# Nanobody substitutions against YajD

Target, the putative HNH nuclease YajD: MSAQWHGWYSLPVWTGDLRPNQLMREPWCRECARRGIRTRATVVDHIQPHRGNWARFIDRDNLQSLCKSCHDRKTALEMAAEKRQNRGHF

Starting nanobody, numbered sequentially along the chain: QVQLQESGGGLVQAGGSLRLSCTVSGRALSTGAMGWFRQAAGKGREFVAAMDLGIDATYHTDSVKGRFTISKDSAKNTMYLQMNSLKPEDTAVYYCAHSSLALAPYLPSLYDNWGQGTQVTVSS

Folding the sequences together gives this model.
């Protein structure tokens, strides 16, 4: 785990600006809403992982509001994709 | 069933421009995600750009940000990739793809429908 971006989610830019403003702007889970279901969001997710890139971390257009279930589903997709890359898949 | 056809590829000198098109049949461009991916010789498929069709949000990989623009024309059921300031490292087969999901649009595994690809070659 990289120490480079450890603690970024504790910074005032995140806790006091990016996260609360995203939840205010989009209070319902984006993925549930796509399916016609209204579920309150509890996670502000980076659509493309920032992987220590500060510009990507603070990019408001790289944020989406998700419920925990949809966030876990996205994480599972990302983990499965990493396993395929490590095995030489497409 | 969704079917995709890319067009607009070709040979261009570095610094030039191309516009790729992806024509969609079998459904309207209204939900899910559409994406552009590319594959250079001997490499895996790489994310280039994508659009969340429901909200018209767009995403680009860092190396093309500011140079490539994804857009759609819903009346023509067509997605575009405008590629400006082309570099030799942009040389690849470009694929368009569609998914009914938009949760992680940068992942190739999200997409269940793919076009046949169009070659883009950028000479120095």
């Amino acid at each position: 785990m990289s120490a480079q971006w450890h603690g970024w989610y504790s910074l005032p830019v995140w806790t006091g600006d990016l996260r609360p403003n995203q939840l205010m702007r989009e209070p319902w889970c984006r993925e549930c809403a796509r399916r016609g279901i209204r579920t309150r969001a509890t996670v502000v997710d980076h659509i493309q992982p920032h992987r220590g890139n500060w510009a990507r971390f603070i990019d408001r257009d790289n944020l989406q509001s998700l419920c925990k279930s949809c966030h876990d589903r996205k994480t599972a997709l990302e983990m499965a994709a990493e396993k395929r890359q490590n095995r030489g898949h497409f | 069933q969704v079917q995709l056809q890319e067009s607009g590829g070709g040979l261009v000198q570095a610094g030039g421009s191309l516009r790729l098109s992806c024509t969609v049949s079998g459904r309207a461009l209204s939900t899910g995600a559409m994406g552009w991916f590319r594959q250079a010789a001997g490499k895996g498929r790489e994310f280039v750009a994508a659009m969340d069709l429901g909200i018209d949000a767009t995403y680009h990989t860092d190396s093309v940000k500011g140079r490539f623009t994804i857009s759609k024309d819903s009346a023509k059921n067509t997605m575009y990739l405008q590629m400006n300031s082309l570099k030799p490292e942009d040389t690849a087969v470009y694929y368009c793809a569609h998914s009914s999901l938009a949760l992680a649009p940068y992942l190739p595994s999200l997409y269940d429908n793919w076009g046949q690809g169009t070659q883009v070659t950028v000479s120095s």

None of these binders was made or assayed; all structures and binding effects are predictions.

## Trial 1: L107Y

The CDR3 substitution L107Y lowered predicted affinity and was dropped. Leu107 had rested against Leu77, Glu78 and Ala81 on a target helix. Tyrosine gained hydrogen bonds to target Arg51 and Glu82 but left Leu77, while backbone hydrogen bonds to target Gln48 and Gln64 disappeared elsewhere. The larger ring may have shifted the binder.

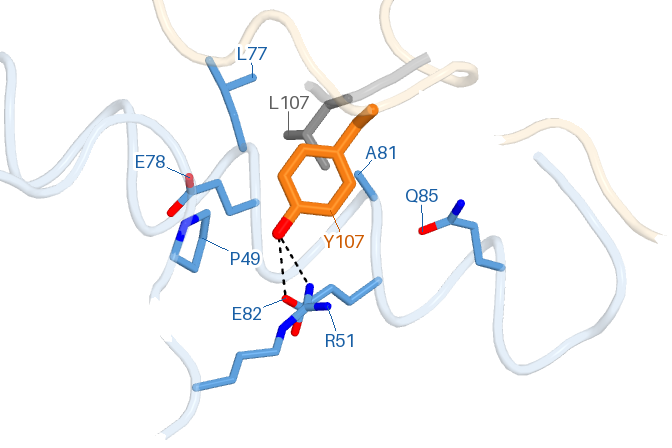
L107Y is shown with the old side chain in gray, the new one in orange and target residues, including Arg51, Leu77 and Glu82, in blue. Here and below, any dashes link polar atoms that lie close in one sampled model; the text goes by what most predictions agree on, which may be fewer bonds.

## Trial 2: Y59F+P105L

Predicted affinity was higher with Y59F+P105L, which became the current lead. In CDR2, Tyr59 had touched only target Ile47, whereas phenylalanine also reached Gln48, Asp61 and Asn62. Framework Thr61 gained a hydrogen bond to target Gln48 as binder His60 lost its own. In CDR3, Leu105 merely grazed target Ile47, where proline had packed. Losing the hydroxyl may have let the ring settle against the target's loops, although neither substitution was tried alone.

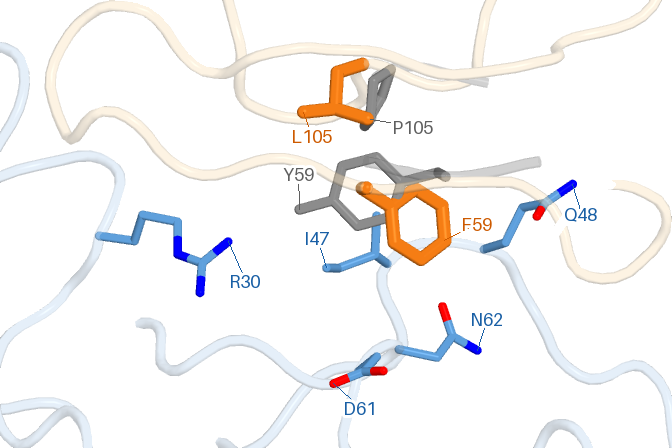
Y59F+P105L is shown with target Ile47, Gln48, Asp61 and Asn62.

## Trial 3: A104S+Y106D+L110N

A104S+Y106D+L110N, all in CDR3, gave much lower predicted affinity. No reliable binding pose emerged. In the current lead, Tyr106 lay across the target's Ile47–Pro49 loop and hydrogen-bonded to its Glu78, Leu110 covered target Leu77, and Ala104 brushed target Lys74. The polar replacements probably sacrificed packing, and aspartate may have repelled Glu78.

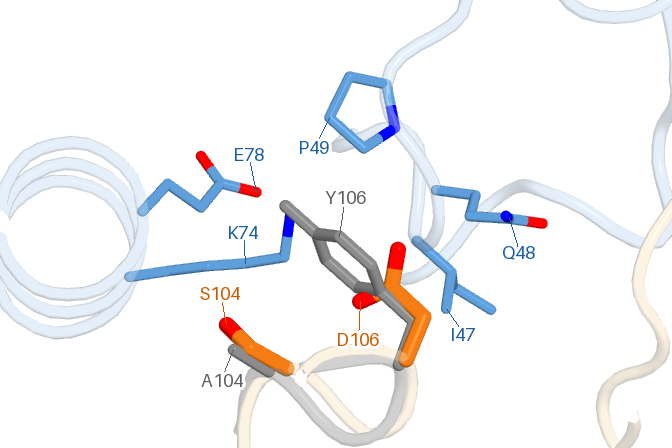
Y106D+A104S is overlaid on the earlier design's pose, beside target Ile47, Pro49, Lys74 and Glu78.

## Trial 4: A102V

With A102V in CDR3, predicted affinity was lower. Valine leaned on target Arg34 as alanine had. Binder Asp52 lost its packing against that arginine, and binder Asp62 approached the like-charged target Asp59. These indirect changes may have mattered, since the contact at position 102 did not explain the result.

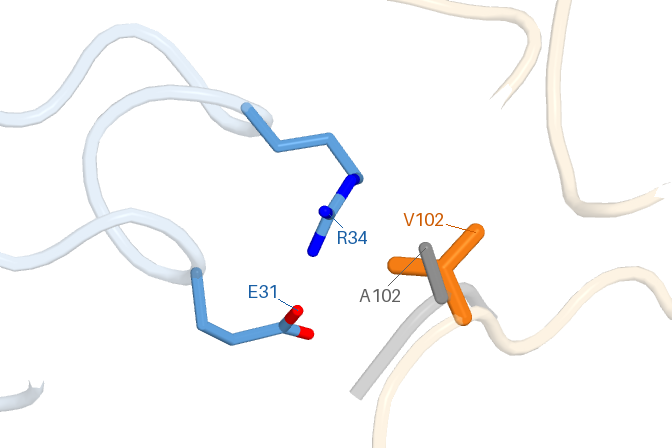
A102V is shown with target Glu31 and Arg34.

## Trial 5: L103I+L110E

The CDR3 pair L103I+L110E had lower predicted affinity than the current lead. Leu103 had nestled among target Glu31, Leu66, Arg73 and Lys74; isoleucine, which branches nearer the backbone, missed Leu66. Glu110 kept little of leucine's contact with target Leu77, a nonpolar partner poorly suited to a charge. Either loss could have contributed, as could binder Asp62 again nearing target Asp59.

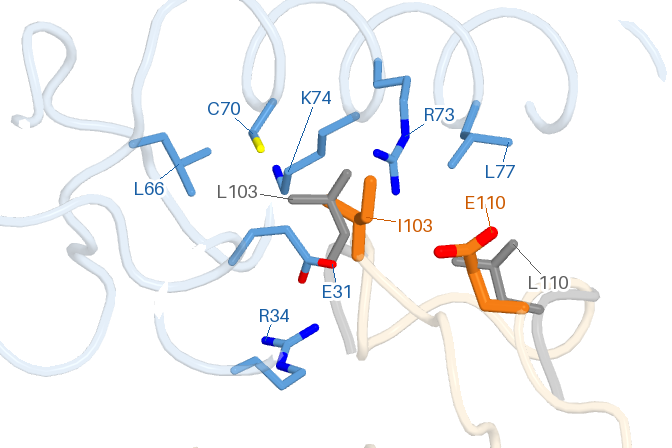
L103I+L110E is shown with target Glu31, Leu66, Arg73, Lys74 and Leu77.

## Trial 6: F59Y+A104P+L107M

Predicted affinity was much lower for F59Y+A104P+L107M. The variant could not be placed on the target with confidence, so the cause remained unclear. It restored the hydroxyl beside target Ile47, put a backbone-constraining proline near target Lys74, and swapped the leucine against target Leu77, Glu78 and Ala81 for a more flexible methionine.

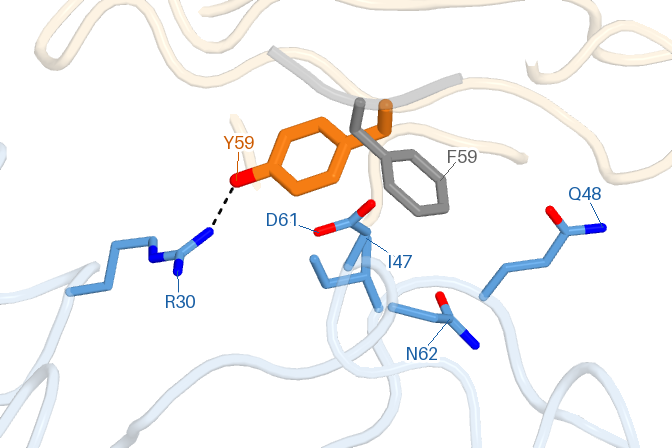
F59Y is shown with target Arg30, Ile47, Gln48 and Asn62.

## Trial 7: D52N+F59I+Y106G

D52N+F59I+Y106G lowered predicted affinity sharply and left the pose uncertain. In CDR2, neutral asparagine could not reproduce the salt bridge from Asp52 to target Arg34. The other substitutions removed both aromatic rings lying against target Ile47 and Gln48. Any of these losses might have been responsible.

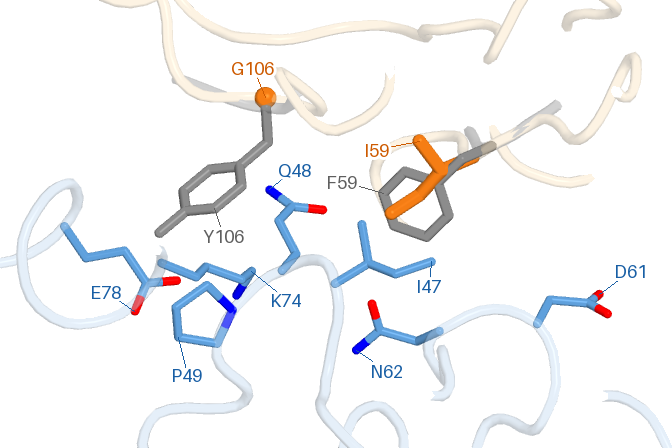
Y106G+F59I is overlaid on the earlier design's pose, beside target Ile47, Gln48, Pro49 and Glu78.

## Trial 8: A57W

A57W in CDR2 gave higher predicted affinity and was carried forward with Y59F+P105L. Ala57 had made no consistent contact, but tryptophan reached target Arg30 on a helix and Ile47 on a loop. Its broad ring suits both an arginine's flat face and an aliphatic side chain, so added packing probably accounted for the gain.

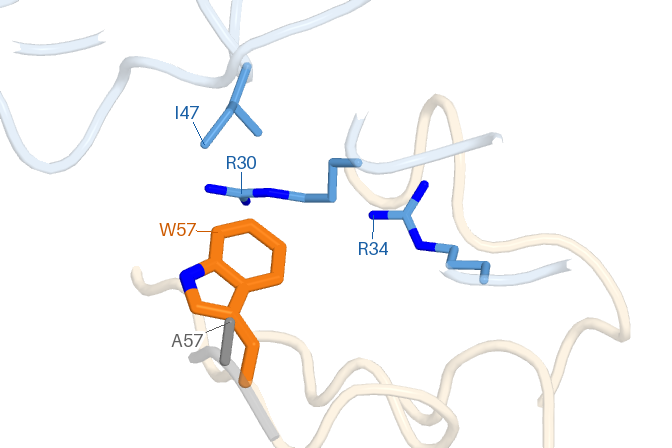
A57W is shown with target Arg30, Arg34 and Ile47.

## Trial 9: L103F+S109T

For L103F+S109T in CDR3, predicted affinity was much lower. Phe103 kept the current lead's contacts with target Glu31, Arg73, Lys74 and Leu77, but exchanged Leu66 for Cys70. Ser109 had only skimmed target Ala81 and Arg84, and threonine skimmed Ala81 alone. A poor fit of the rigid ring was plausible, though the pair was not separated.

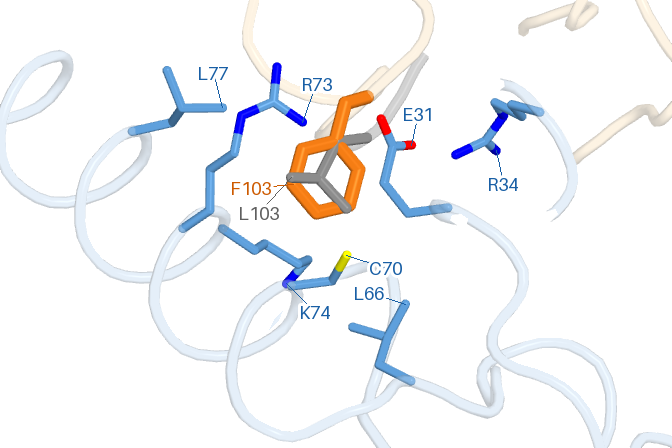
L103F is shown with target Glu31, Leu66, Cys70, Arg73 and Lys74.

## Trial 10: F59S+Y106M

Combining F59S+Y106M made predicted affinity much lower. No dependable pose was found. Serine was probably too small to replace Phe59 against target Ile47, Gln48 and Asn62, while methionine lacked both the ring of Tyr106 and its hydroxyl for bonding to target Glu78.

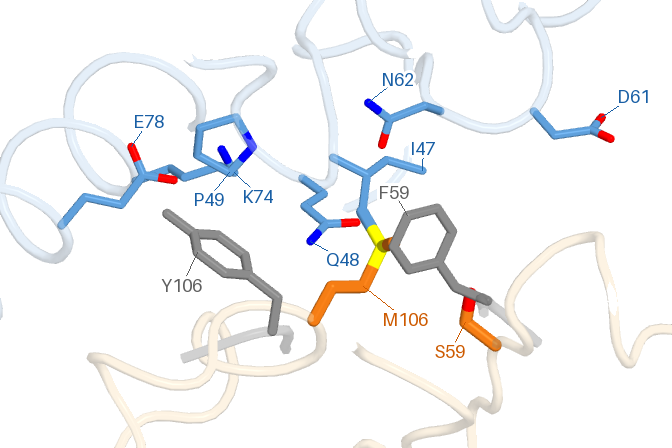
F59S+Y106M is shown with target Ile47, Gln48, Asn62 and Glu78.

## Trial 11: A102G+Y106F+L107F

The CDR3 substitutions A102G+Y106F+L107F also gave much lower predicted affinity. Phe106 stayed against target Gln48 and Pro49 but lost Ile47 and Glu78, including the hydrogen bond. Gly102 traded packing on target Arg34 for a backbone hydrogen bond, and Phe107 exchanged target Leu77 for Glu82, as tyrosine had. The missing hydroxyl at 106 and the added bulk at 107 were both possible causes.

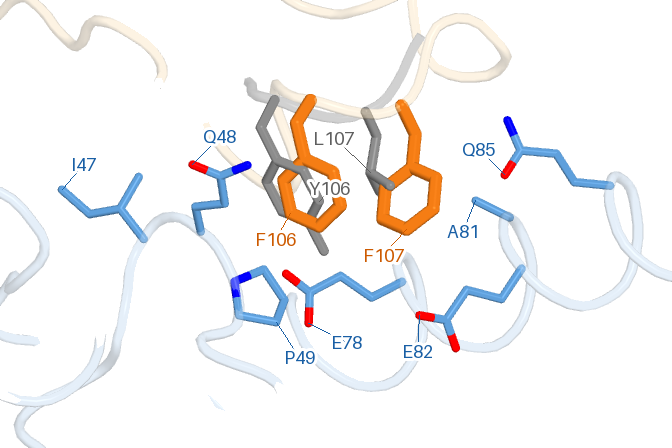
Y106F+L107F is shown with target Gln48, Pro49, Glu78, Ala81 and Glu82.

## Trial 12: W57A+F59Y

Restoring the starting CDR2 through W57A+F59Y lowered predicted affinity. Ala57 gave up tryptophan's contacts with target Arg30 and Ile47. Tyr59 hydrogen-bonded to that arginine but no longer reached target Gln48 or Asn62, and framework Lys65 lost its salt bridge to target Asp61. The new bond apparently did not offset these losses.

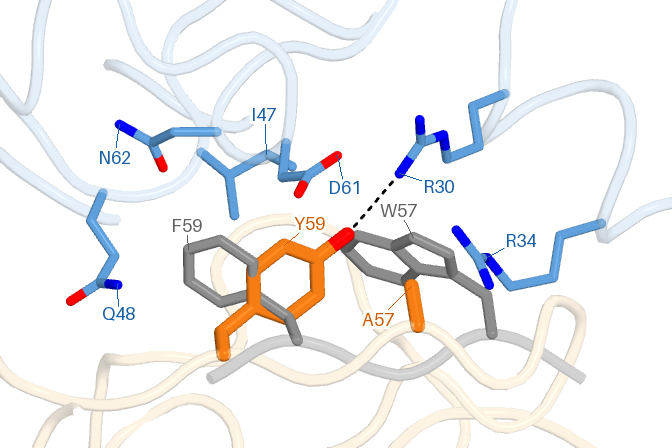
W57A+F59Y is shown with target Arg30, Ile47, Gln48 and Asp61.

## Trial 13: L103V

On its own, L103V made predicted affinity much lower. The shorter valine kept target Glu31 and Lys74 but lost Leu66, Arg73 and Leu77. This suggested that CDR3 needed leucine's reach to fill the space among the target's leucines and the aliphatic stems of its charged residues.

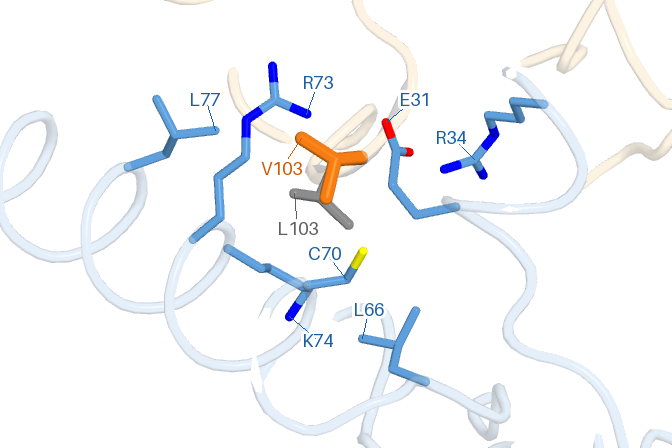
L103V is shown with target Glu31, Leu66, Arg73, Lys74 and Leu77.

## Trial 14: W57E+L103E+Y106W

Predicted affinity was far lower with W57E+L103E+Y106W, and the binding pose was unresolved. Despite nearby target Arg30, Arg73 and Lys74, glutamates at binder positions 57 and 103 may have been poor replacements for nonpolar packing. Trp106 also brought extra bulk and lacked tyrosine's hydroxyl.

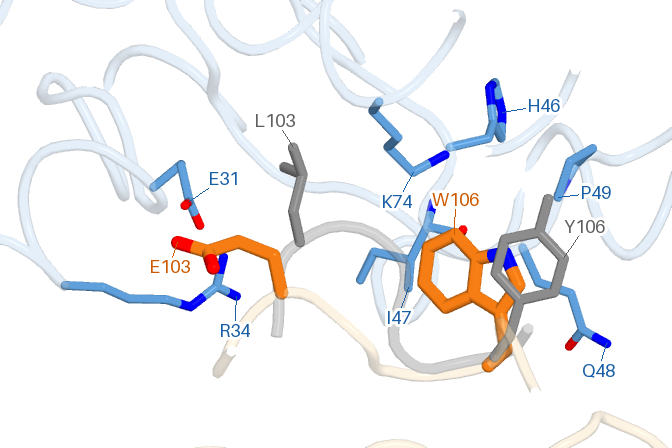
L103E+Y106W is overlaid on the earlier design's pose, beside target Glu31, Ile47, Gln48 and Lys74.

## Trial 15: I55T+S100P+A102V

I55T+S100P+A102V had higher predicted affinity and became the current lead. In CDR2, Thr55 lost isoleucine's contact with target Arg30. In CDR3, neither serine nor proline at 100 touched the target consistently, Val102 remained against target Arg34, and Leu101 newly met target Leu77. Proline may have helped shape the loop, but the contacts did not settle the cause. Since A102V alone had lowered predicted affinity in an earlier lead, it was either outweighed here or dependent on context.

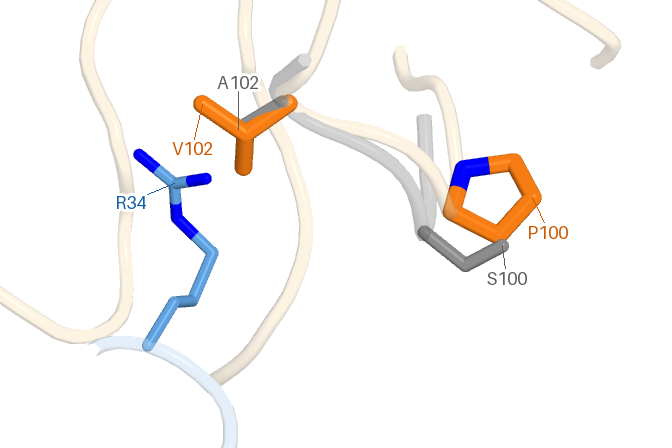
S100P+A102V is shown with target Arg34.

## Trial 16: V102Q+A104Y

V102Q+A104Y in CDR3 gave much lower predicted affinity and was not kept. Its placement on the target was unreliable. Val102 had sat against target Arg34 and Ala104 against target Leu77, where the longer glutamine and bulky tyrosine may have lacked room.

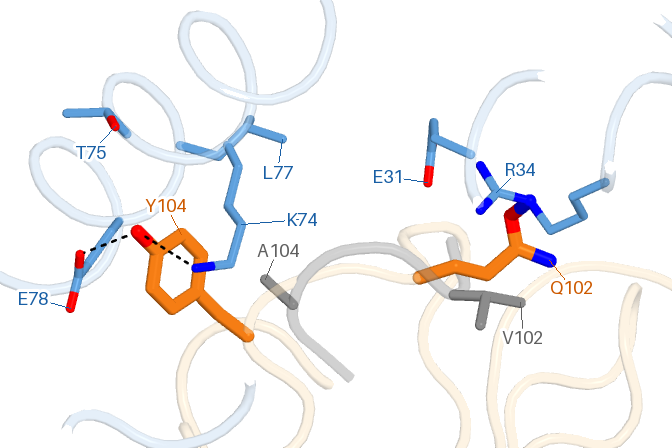
V102Q+A104Y is shown with target Arg34, Lys74, Leu77 and Glu78.

## Final design: I55T+A57W+Y59F+S100P+A102V+P105L

The best design combined the substitutions from trials 2, 8 and 15. Its predicted affinity was much higher than that of the starting nanobody, and its interface was modelled with confidence.

Final sequence: QVQLQESGGGLVQAGGSLRLSCTVSGRALSTGAMGWFRQAAGKGREFVAAMDLGTDWTFHTDSVKGRFTISKDSAKNTMYLQMNSLKPEDTAVYYCAHSPLVLALYLPSLYDNWGQGTQVTVSS

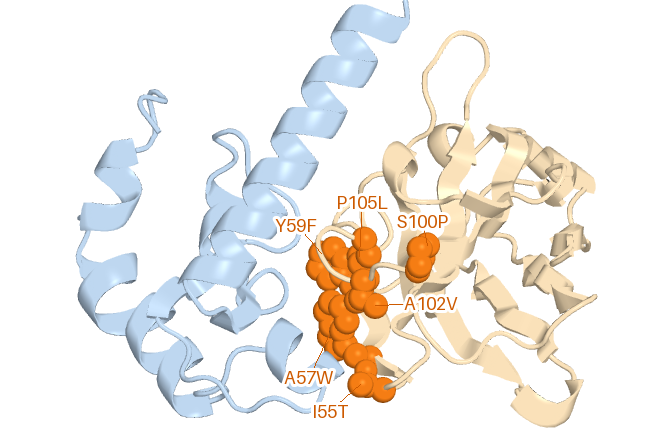
The whole final complex is shown with the target in pale blue, the binder in pale orange and side chains differing from the start as orange spheres.

## What YajD wants from a binder

The predictions favored aromatic packing around the target's Ile47–Pro49 loop, supplied by binder Trp57, Phe59 and Tyr106, with the tyrosine also hydrogen-bonding to target Glu78. They favored leucine at binder position 103, the only residue tried there that was seen to reach target Leu66. Binder Leu101, Ala104, Leu107 and Leu110 added nonpolar cover along the target helix bearing Leu77 and Ala81. Salt bridges completed the interface: binder Asp52 with target Arg34, binder Asp62 with target Arg56, and binder Lys65 with target Asp59 and Asp61.

The predictions argued most directly against shortening Leu103 or placing tyrosine at 107. Replacing Tyr106, enlarging Ala104 and making position 110 polar also accompanied lower predicted affinity, although these were only tried alongside other substitutions. Extra hydrogen bonds were not favored when they came at the cost of established packing.